The target is Plasmid stabilization protein, from Alphaproteobacteria.

Target sequence: MPRILRRPLFVEDLYATWTFIASDNESAANHLLSELEDRYRMLAELPQLGTRRFNRYPSLRLFPFRRYLIIYQPLDTGDGIELIRLLHAARDYRRFFDD

Starting binder: LSERFRRHKEELREIRKEVAKVEDKEVRRKYNAALDVLLNEGYIEEVVEDAGDKDPAYSTLDDYYEAFAKVLREVVREARRRAAQ

Structure prediction before any mutation:
Amino acid sequence: MPRILRRPLFVEDLYATWTFIASDNESAANHLLSELEDRYRMLAELPQLGTRRFNRYPSLRLFPFRRYLIIYQPLDTGDGIELIRLLHAARDYRRFFDD
Amino acid sequence: LSERFRRHKEELREIRKEVAKVEDKEVRRKYNAALDVLLNEGYIEEVVEDAGDKDPAYSTLDDYYEAFAKVLREVVREARRRAAQ
């Protein structure tokens, strides 16, 4: 079973995202978390699927999820991933293109 | 815009045909699951449509789809190569 590590900032990003959506629709916020988990479990099985966009951090990969970007890296052991950040594509759009 | 994404989706459908030839059922399952996401995910196209034709996001999203296809082909070829040995 692949390992999934979550950095504290990723957990904070999750909480901020859930809180923002849940203020309007808690059911939609919970559904997003469930779908997101399905997505990063897929990435843990195929760690190379995301694209490398950070010249200074060559192990970091991006994968789109709805209007967000999952930032993660494959584990050096080859048995999973480490989740780094969850960024809103529209608000962080220039940063991930300008690396 | 939709023509560019249509071409990418057609390429991914060709890769699905190659996945179907892989003997390892677990490999087929994993890569088919990834292809289902990439072929049915409409949210990345929505980001591009919101940004418009002149935005650098066009070339970046082409880069995403090209990278996905490249990765999928490499790992599918390797999985087929290992199964044939």

All structures and outcomes here are computed predictions, untested by experiment.

The first mutant carries Y31L, in the binder's second helix, where Tyr31 rests against target Leu46. With Y31L, the binder is predicted to hold the target more firmly. Leu31 only grazes that leucine, but binder Val71 now meets target Leu49, so the smaller side chain may let nearby surfaces settle together. This mutant becomes the parent.

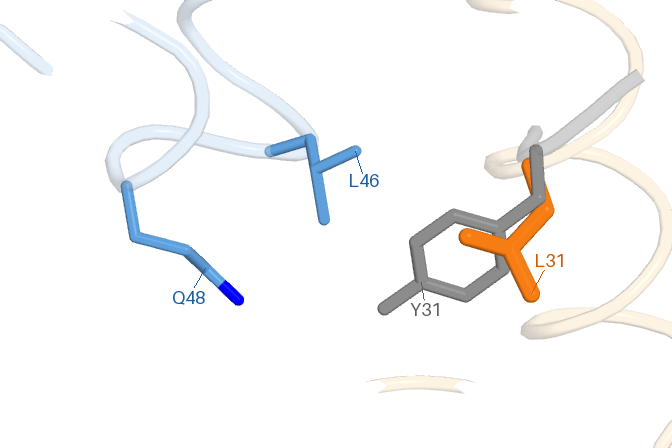
Y31L beside target Leu46 and Gln48, with the old side chain gray, the new one orange and target residues blue. Only one of the repeated predictions is pictured each time, with dashes for its possible hydrogen bonds; the description keeps to bonds found in a majority of the models.

T60I and D63S alter the fourth helix, where Thr60 brushes target Arg53 and Asp63 forms a salt bridge with it. Binding drops, per the model. No reliable pose emerges; losing the charge pair is a plausible cause, though the changes are not separated. The parent stays.

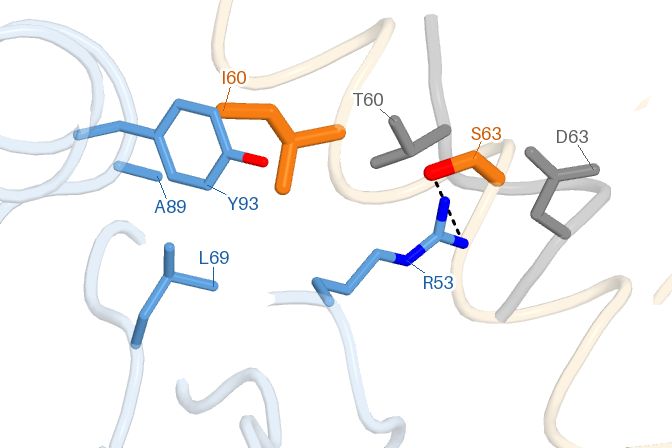
T60I and D63S near target Arg53 and Tyr93.

A34F, E41N and D63E come together. Binder Ala34 lightly touches target Met42, Leu46 and Leu49, binder Glu41 has no steady partner, and binder Asp63 pairs with target Arg53. For predicted binding, the combination is very harmful and is dropped. The binder cannot be placed confidently, perhaps because phenylalanine crowds a space that fits alanine.

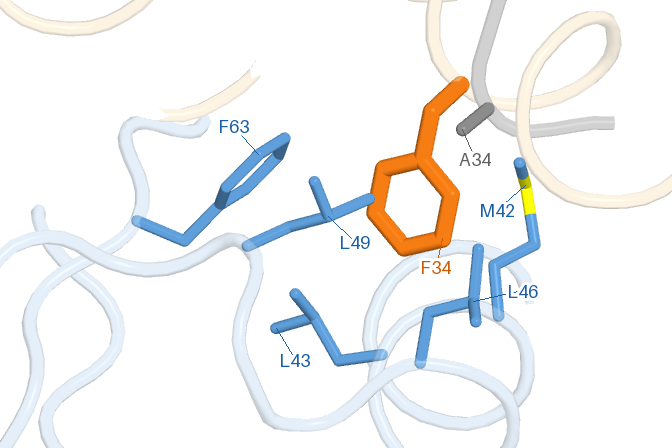
A34F among target Met42, Leu46, Leu49 and Phe63.

P56E and T60I replace a proline with no lasting contact and the threonine at the edge of target Arg53. Judged against the parent, this mutant's modelled hold is looser. The binder shifts, both new residues lie against target Tyr93, and Glu56 pairs with target Arg94. These added contacts do not explain the loss. Neither change is kept.

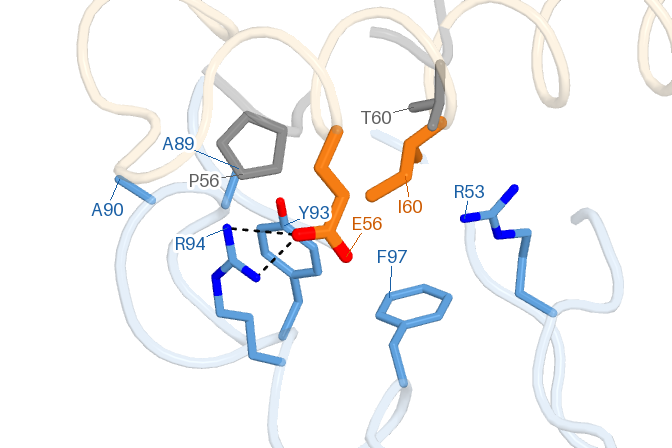
P56E and T60I with target Arg53, Tyr93 and Arg94.

Next are K30D, Y43F and A57V. Binder Lys30 leans on target Glu45, binder Tyr43 on target Phe63 and Pro64, and binder Ala57 skims target Ala89. The mutant is predicted to bind far less strongly and is set aside. Its pose is uncertain, but an aspartate facing a glutamate could be repelled, and the missing tyrosine hydroxyl may also matter.

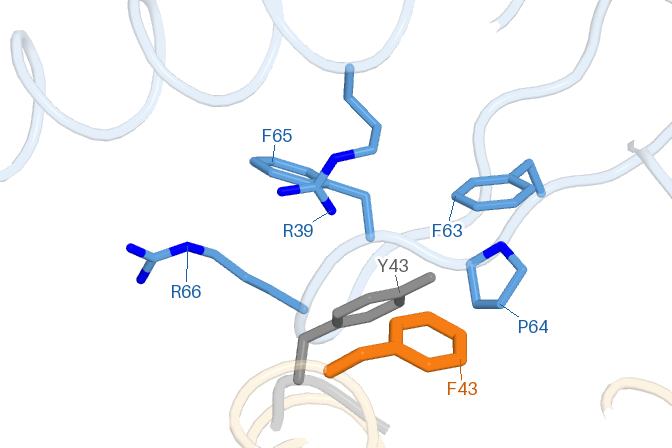
Y43F laid onto the parent's pose, near target Phe63, Pro64 and Arg66.

R29L, Y64F and F68L follow. Binder Arg29 pairs with target Glu45, binder Tyr64 contacts target Arg53 and Pro64, and binder Phe68 covers target Leu49 and Phe63. The set is expected to weaken binding, so the parent stands. Leu29 loses contact, Phe64 meets target Phe63 and Pro64, and Leu68 keeps only target Leu49. Binder Lys30 takes over the salt bridge, while binder Val71 leaves target Leu49. No single cause can be assigned.

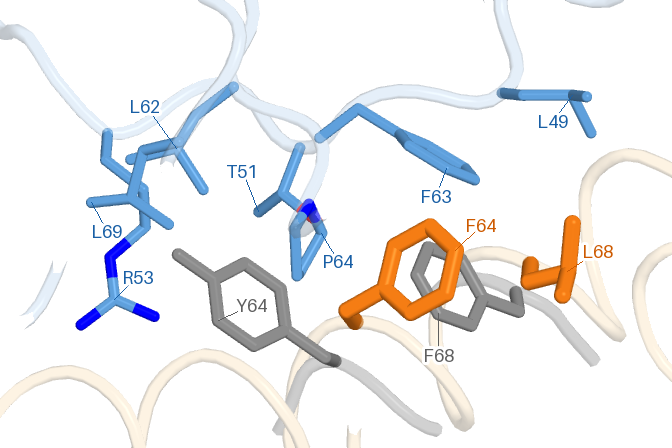
Y64F and F68L with target Leu49, Phe63 and Pro64.

V37L and V47Y enlarge two valines, the former against target Arg39 and Met42, the latter against target Arg66. With both changes, the binder is predicted to hold the target far less firmly. There is no dependable pose, and one or both sites may lack room for the extra bulk. The valines stay.

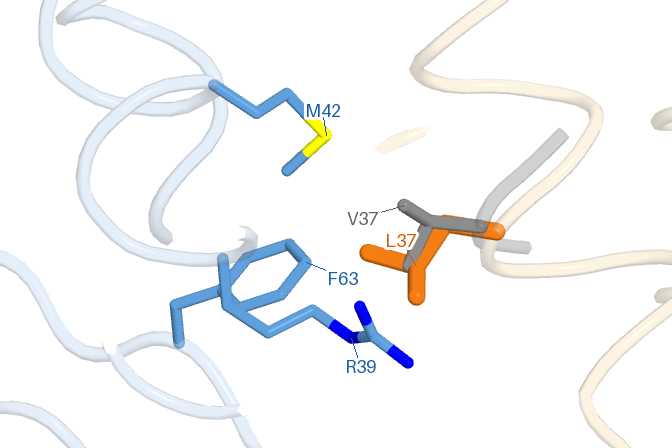
V37L beside target Arg39, Met42 and Phe63.

T60I, Y64L and A67N run along the fourth helix. Thr60 grazes target Arg53, Tyr64 rests on target Arg53 and Pro64, and Ala67 just reaches target Thr51. Binding rises sharply, per the model. In a shifted pose, Ile60 nestles against target Arg53, Tyr93 and Phe97, and Leu64 against target Gly50, Phe63 and Pro64. Asn67 hydrogen-bonds to the backbone of target Gln48, Leu49 and Gly50. Nonpolar packing and an amide suited to exposed loop backbone probably cooperate, since earlier mutants with T60I lose ground. All three enter the parent.

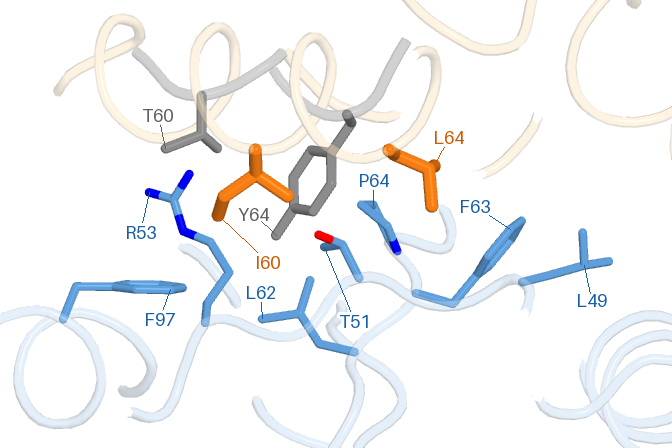
T60I and Y64L with target Arg53, Phe63, Pro64 and Phe97.

A34Q, E46D and I60K affect three helices. Binder Ala34 sits on target Met42, binder Glu46 on target Arg66, and binder Ile60 among target Arg53, Tyr93 and Phe97. For computed binding, the set is severely harmful and is discarded. No trustworthy pose results. Lysine would put positive charge beside an arginine, and glutamine may crowd position 34.

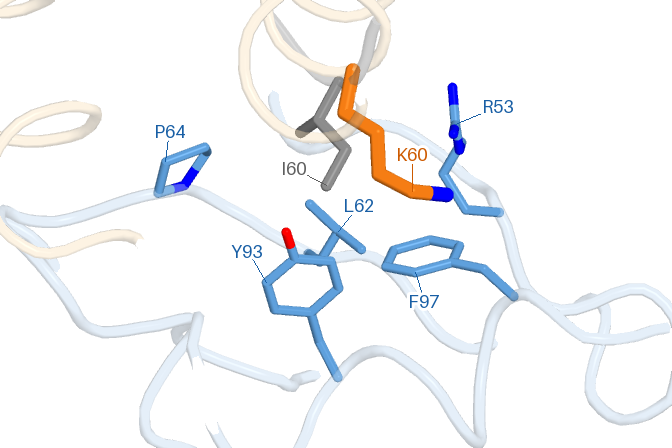
I60K laid onto the parent's pose, near target Arg53, Tyr93 and Phe97.

L61Y replaces a fourth-helix leucine with no steady target contact. Against the parent, the predicted hold is neither appreciably firmer nor looser. Tyr61 reaches target Pro64 and hydrogen-bonds to the backbone of target Arg66. However, binder Tyr43 loses its hydrogen bond to target Pro64, and binder Asp50 its salt bridge to target Arg67. Gains and losses seem to cancel, and Leu61 stays.

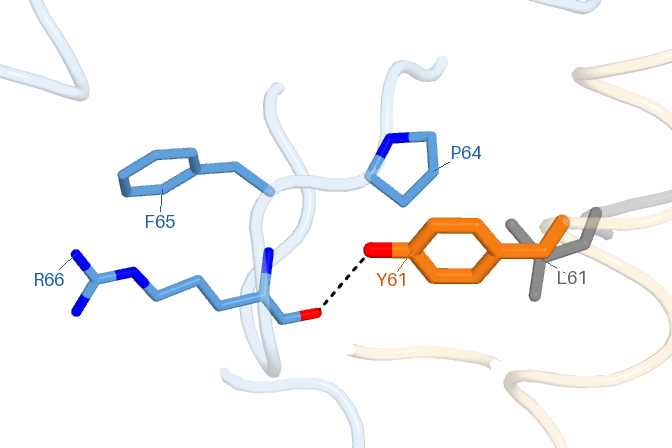
L61Y beside target Pro64, Phe65 and Arg66.

R29H, D50W and I60Y replace the salt-bridge partners of target Glu45 and Arg67, along with the isoleucine against target Arg53, Tyr93 and Phe97. This mutant is predicted to bind less strongly and is not kept. His29 has no stable contact, Trp50 lies on target Arg67 and Ala90, and Tyr60 retains only target Arg53. The added aromatic surface apparently cannot repay the lost charge pairs and packing.

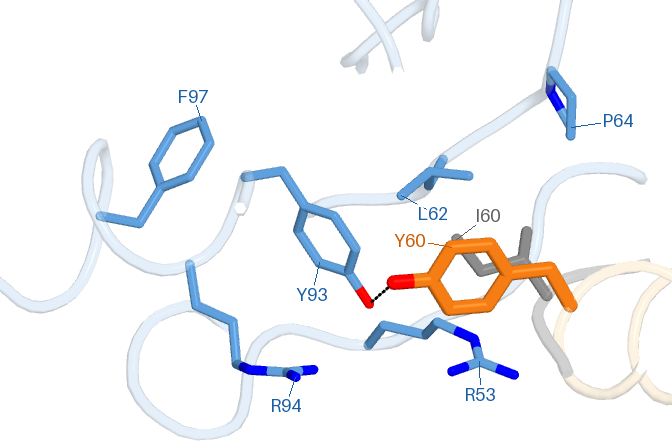
I60Y with target Arg53, Tyr93 and Phe97.

N67W changes only the asparagine bonded to the target backbone from Gln48 to Gly50. It is expected to weaken binding greatly. Trp67 still bonds to target Gln48 and Gly50 and touches target Thr51, but the bond to target Leu49 disappears, and binder Leu31 leaves target Leu46. The loop seems to suit a compact amide better than a bulky ring, and Asn67 remains.

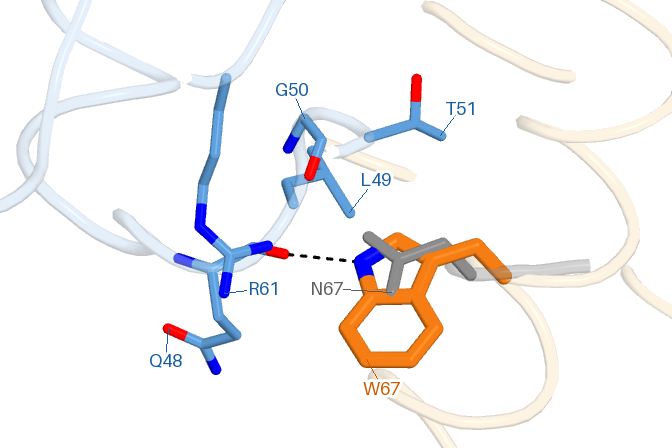
N67W beside target Gln48, Leu49, Gly50 and Thr51.

P56E is now paired with F68A. Binder Pro56 has no regular partner, while binder Phe68 lies on target Leu49 and Phe63. With these changes, the modelled binder holds the target more firmly. Glu56 forms a salt bridge with target Arg53 and a hydrogen bond to target Tyr93, while Ala68 only skims target Leu49. Binder Tyr43 and Ile60 gain packing against target Pro64 and Leu62, respectively. Either the polar contacts or a closer fit could be responsible, and both changes join the parent.

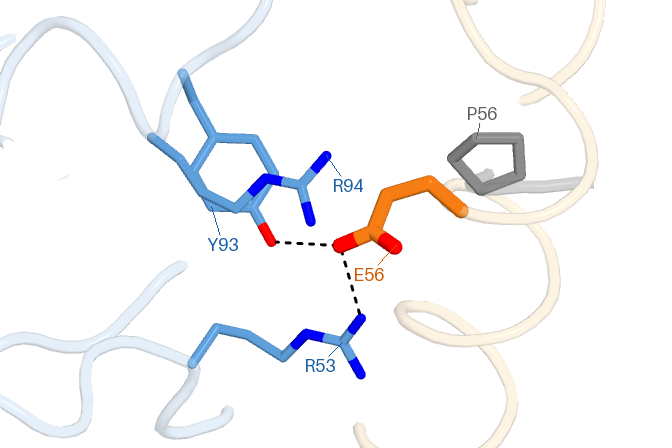
P56E with target Arg53, Tyr93 and Arg94.

E46Q neutralizes a third-helix glutamate lying against target Arg66. Binding holds about steady, per the model. Gln46 makes the same contact, suggesting that packing matters more than charge here. The parent keeps Glu46.

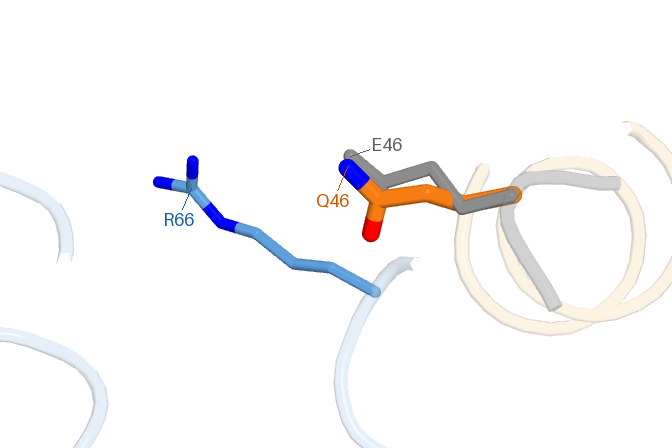
E46Q beside target Arg66.

D63P and L64R alter neighbors in the fourth helix. Asp63 touches target Thr51 and pairs with target Arg53, while Leu64 contacts target Gly50, Phe63 and Pro64. For predicted binding, the pair is very harmful and is rejected. Binder Pro63 moves onto target Phe63 and Pro64, binder Arg64 finds no steady partner, and both salt bridges to target Arg53 vanish. Proline may distort the helix, and arginine likely suits the nonpolar patch poorly.

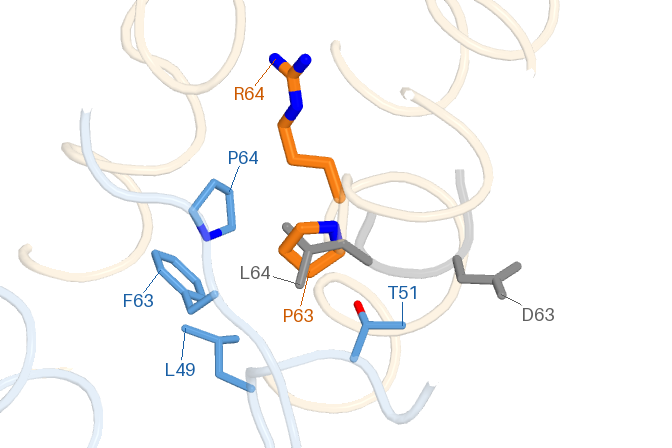
D63P and L64R near target Thr51, Phe63 and Pro64, with the parent laid onto the new pose.

E56L and V76I replace the glutamate bonded to target Arg53 and Tyr93 and a valine with no steady contact. Compared with the parent, the computed hold is much the same. Leu56 rests on target Tyr93, and Ile76 stays unengaged. Nonpolar packing may substitute for the polar bonds, so this salt bridge appears dispensable. The parent is unchanged.

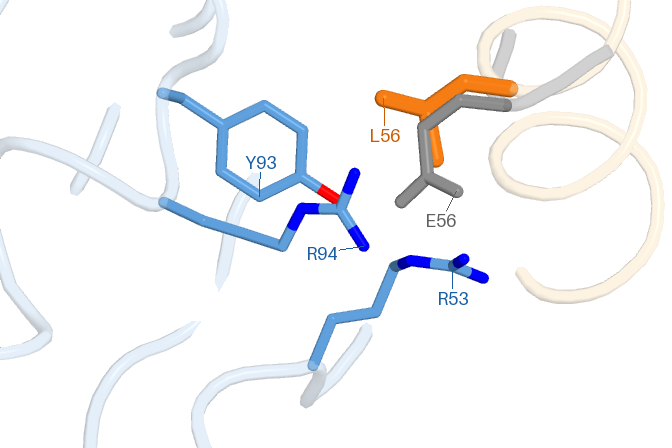
E56L with target Arg53, Tyr93 and Arg94.

D63E lengthens the acid that meets target Thr51 and Arg53. The mutant is predicted to bind about as strongly. Glu63 keeps both the packing and the salt bridge, suggesting that either length fits. Asp63 is retained.

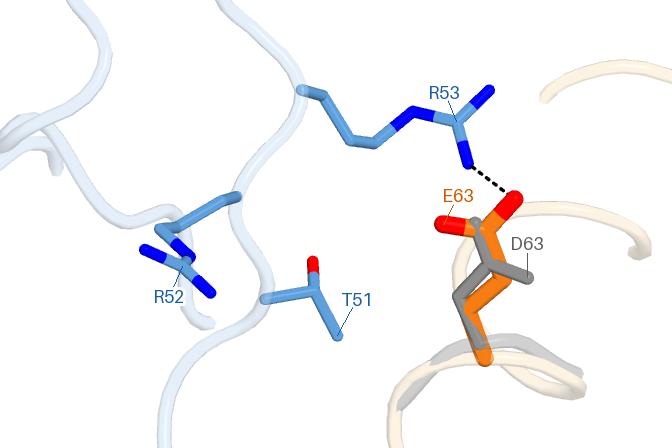
D63E beside target Thr51, Arg52 and Arg53.

S59M replaces a fourth-helix serine that hydrogen-bonds to target Arg53 through both backbone and side chain. It is expected to leave binding roughly as is. Met59 only brushes the arginine, so those bonds may add little where binder acids already engage it. Ser59 stays.

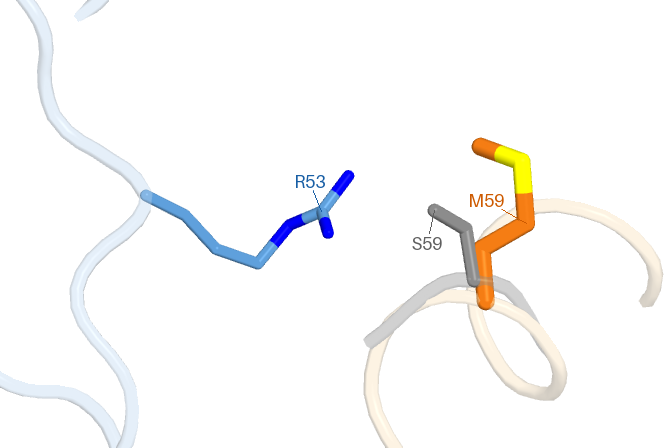
S59M beside target Arg53.

The best design carries Y31L, P56E, T60I, Y64L, A67N and F68A. It has a confidently modelled interface and is predicted to bind far better than the start.

Final binder: LSERFRRHKEELREIRKEVAKVEDKEVRRKLNAALDVLLNEGYIEEVVEDAGDKDEAYSILDDLYENAAKVLREVVREARRRAAQ

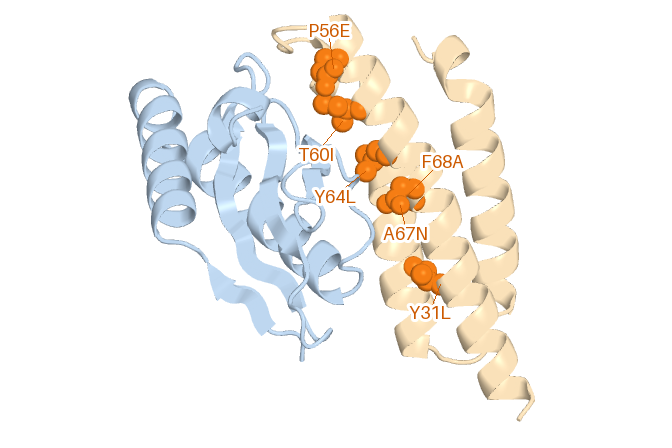
The final complex, with the target pale blue, the binder pale orange and side chains that differ from the start as orange spheres.

The predictions favor a fourth helix that combines aliphatic packing with compact polar groups. Binder Ile60 fits against target Arg53, Leu62 and Tyr93, and binder Leu64 against target Gly50, Phe63 and Pro64. Binder Asn67 bonds to the target's Gln48 to Gly50 backbone, and either acid at binder position 63 pairs with target Arg53. Elsewhere on the binder, they favor leucine over tyrosine at 31, small residues at 34 and 37 near target Met42, and Tyr43 and Val47 against target Pro64. Binder Arg29 and Asp50 supply opposite charges to target Glu45 and Arg67. Binder positions 46, 56, 59 and 61 allow some variety, and 68 needs no aromatic ring.

The clearest thing to avoid is tryptophan at binder position 67. Combined changes also argue, less directly, against bulk at 34, 37 or 47, an acid at 30, lysine or tyrosine at 60, proline at 63 and arginine at 64.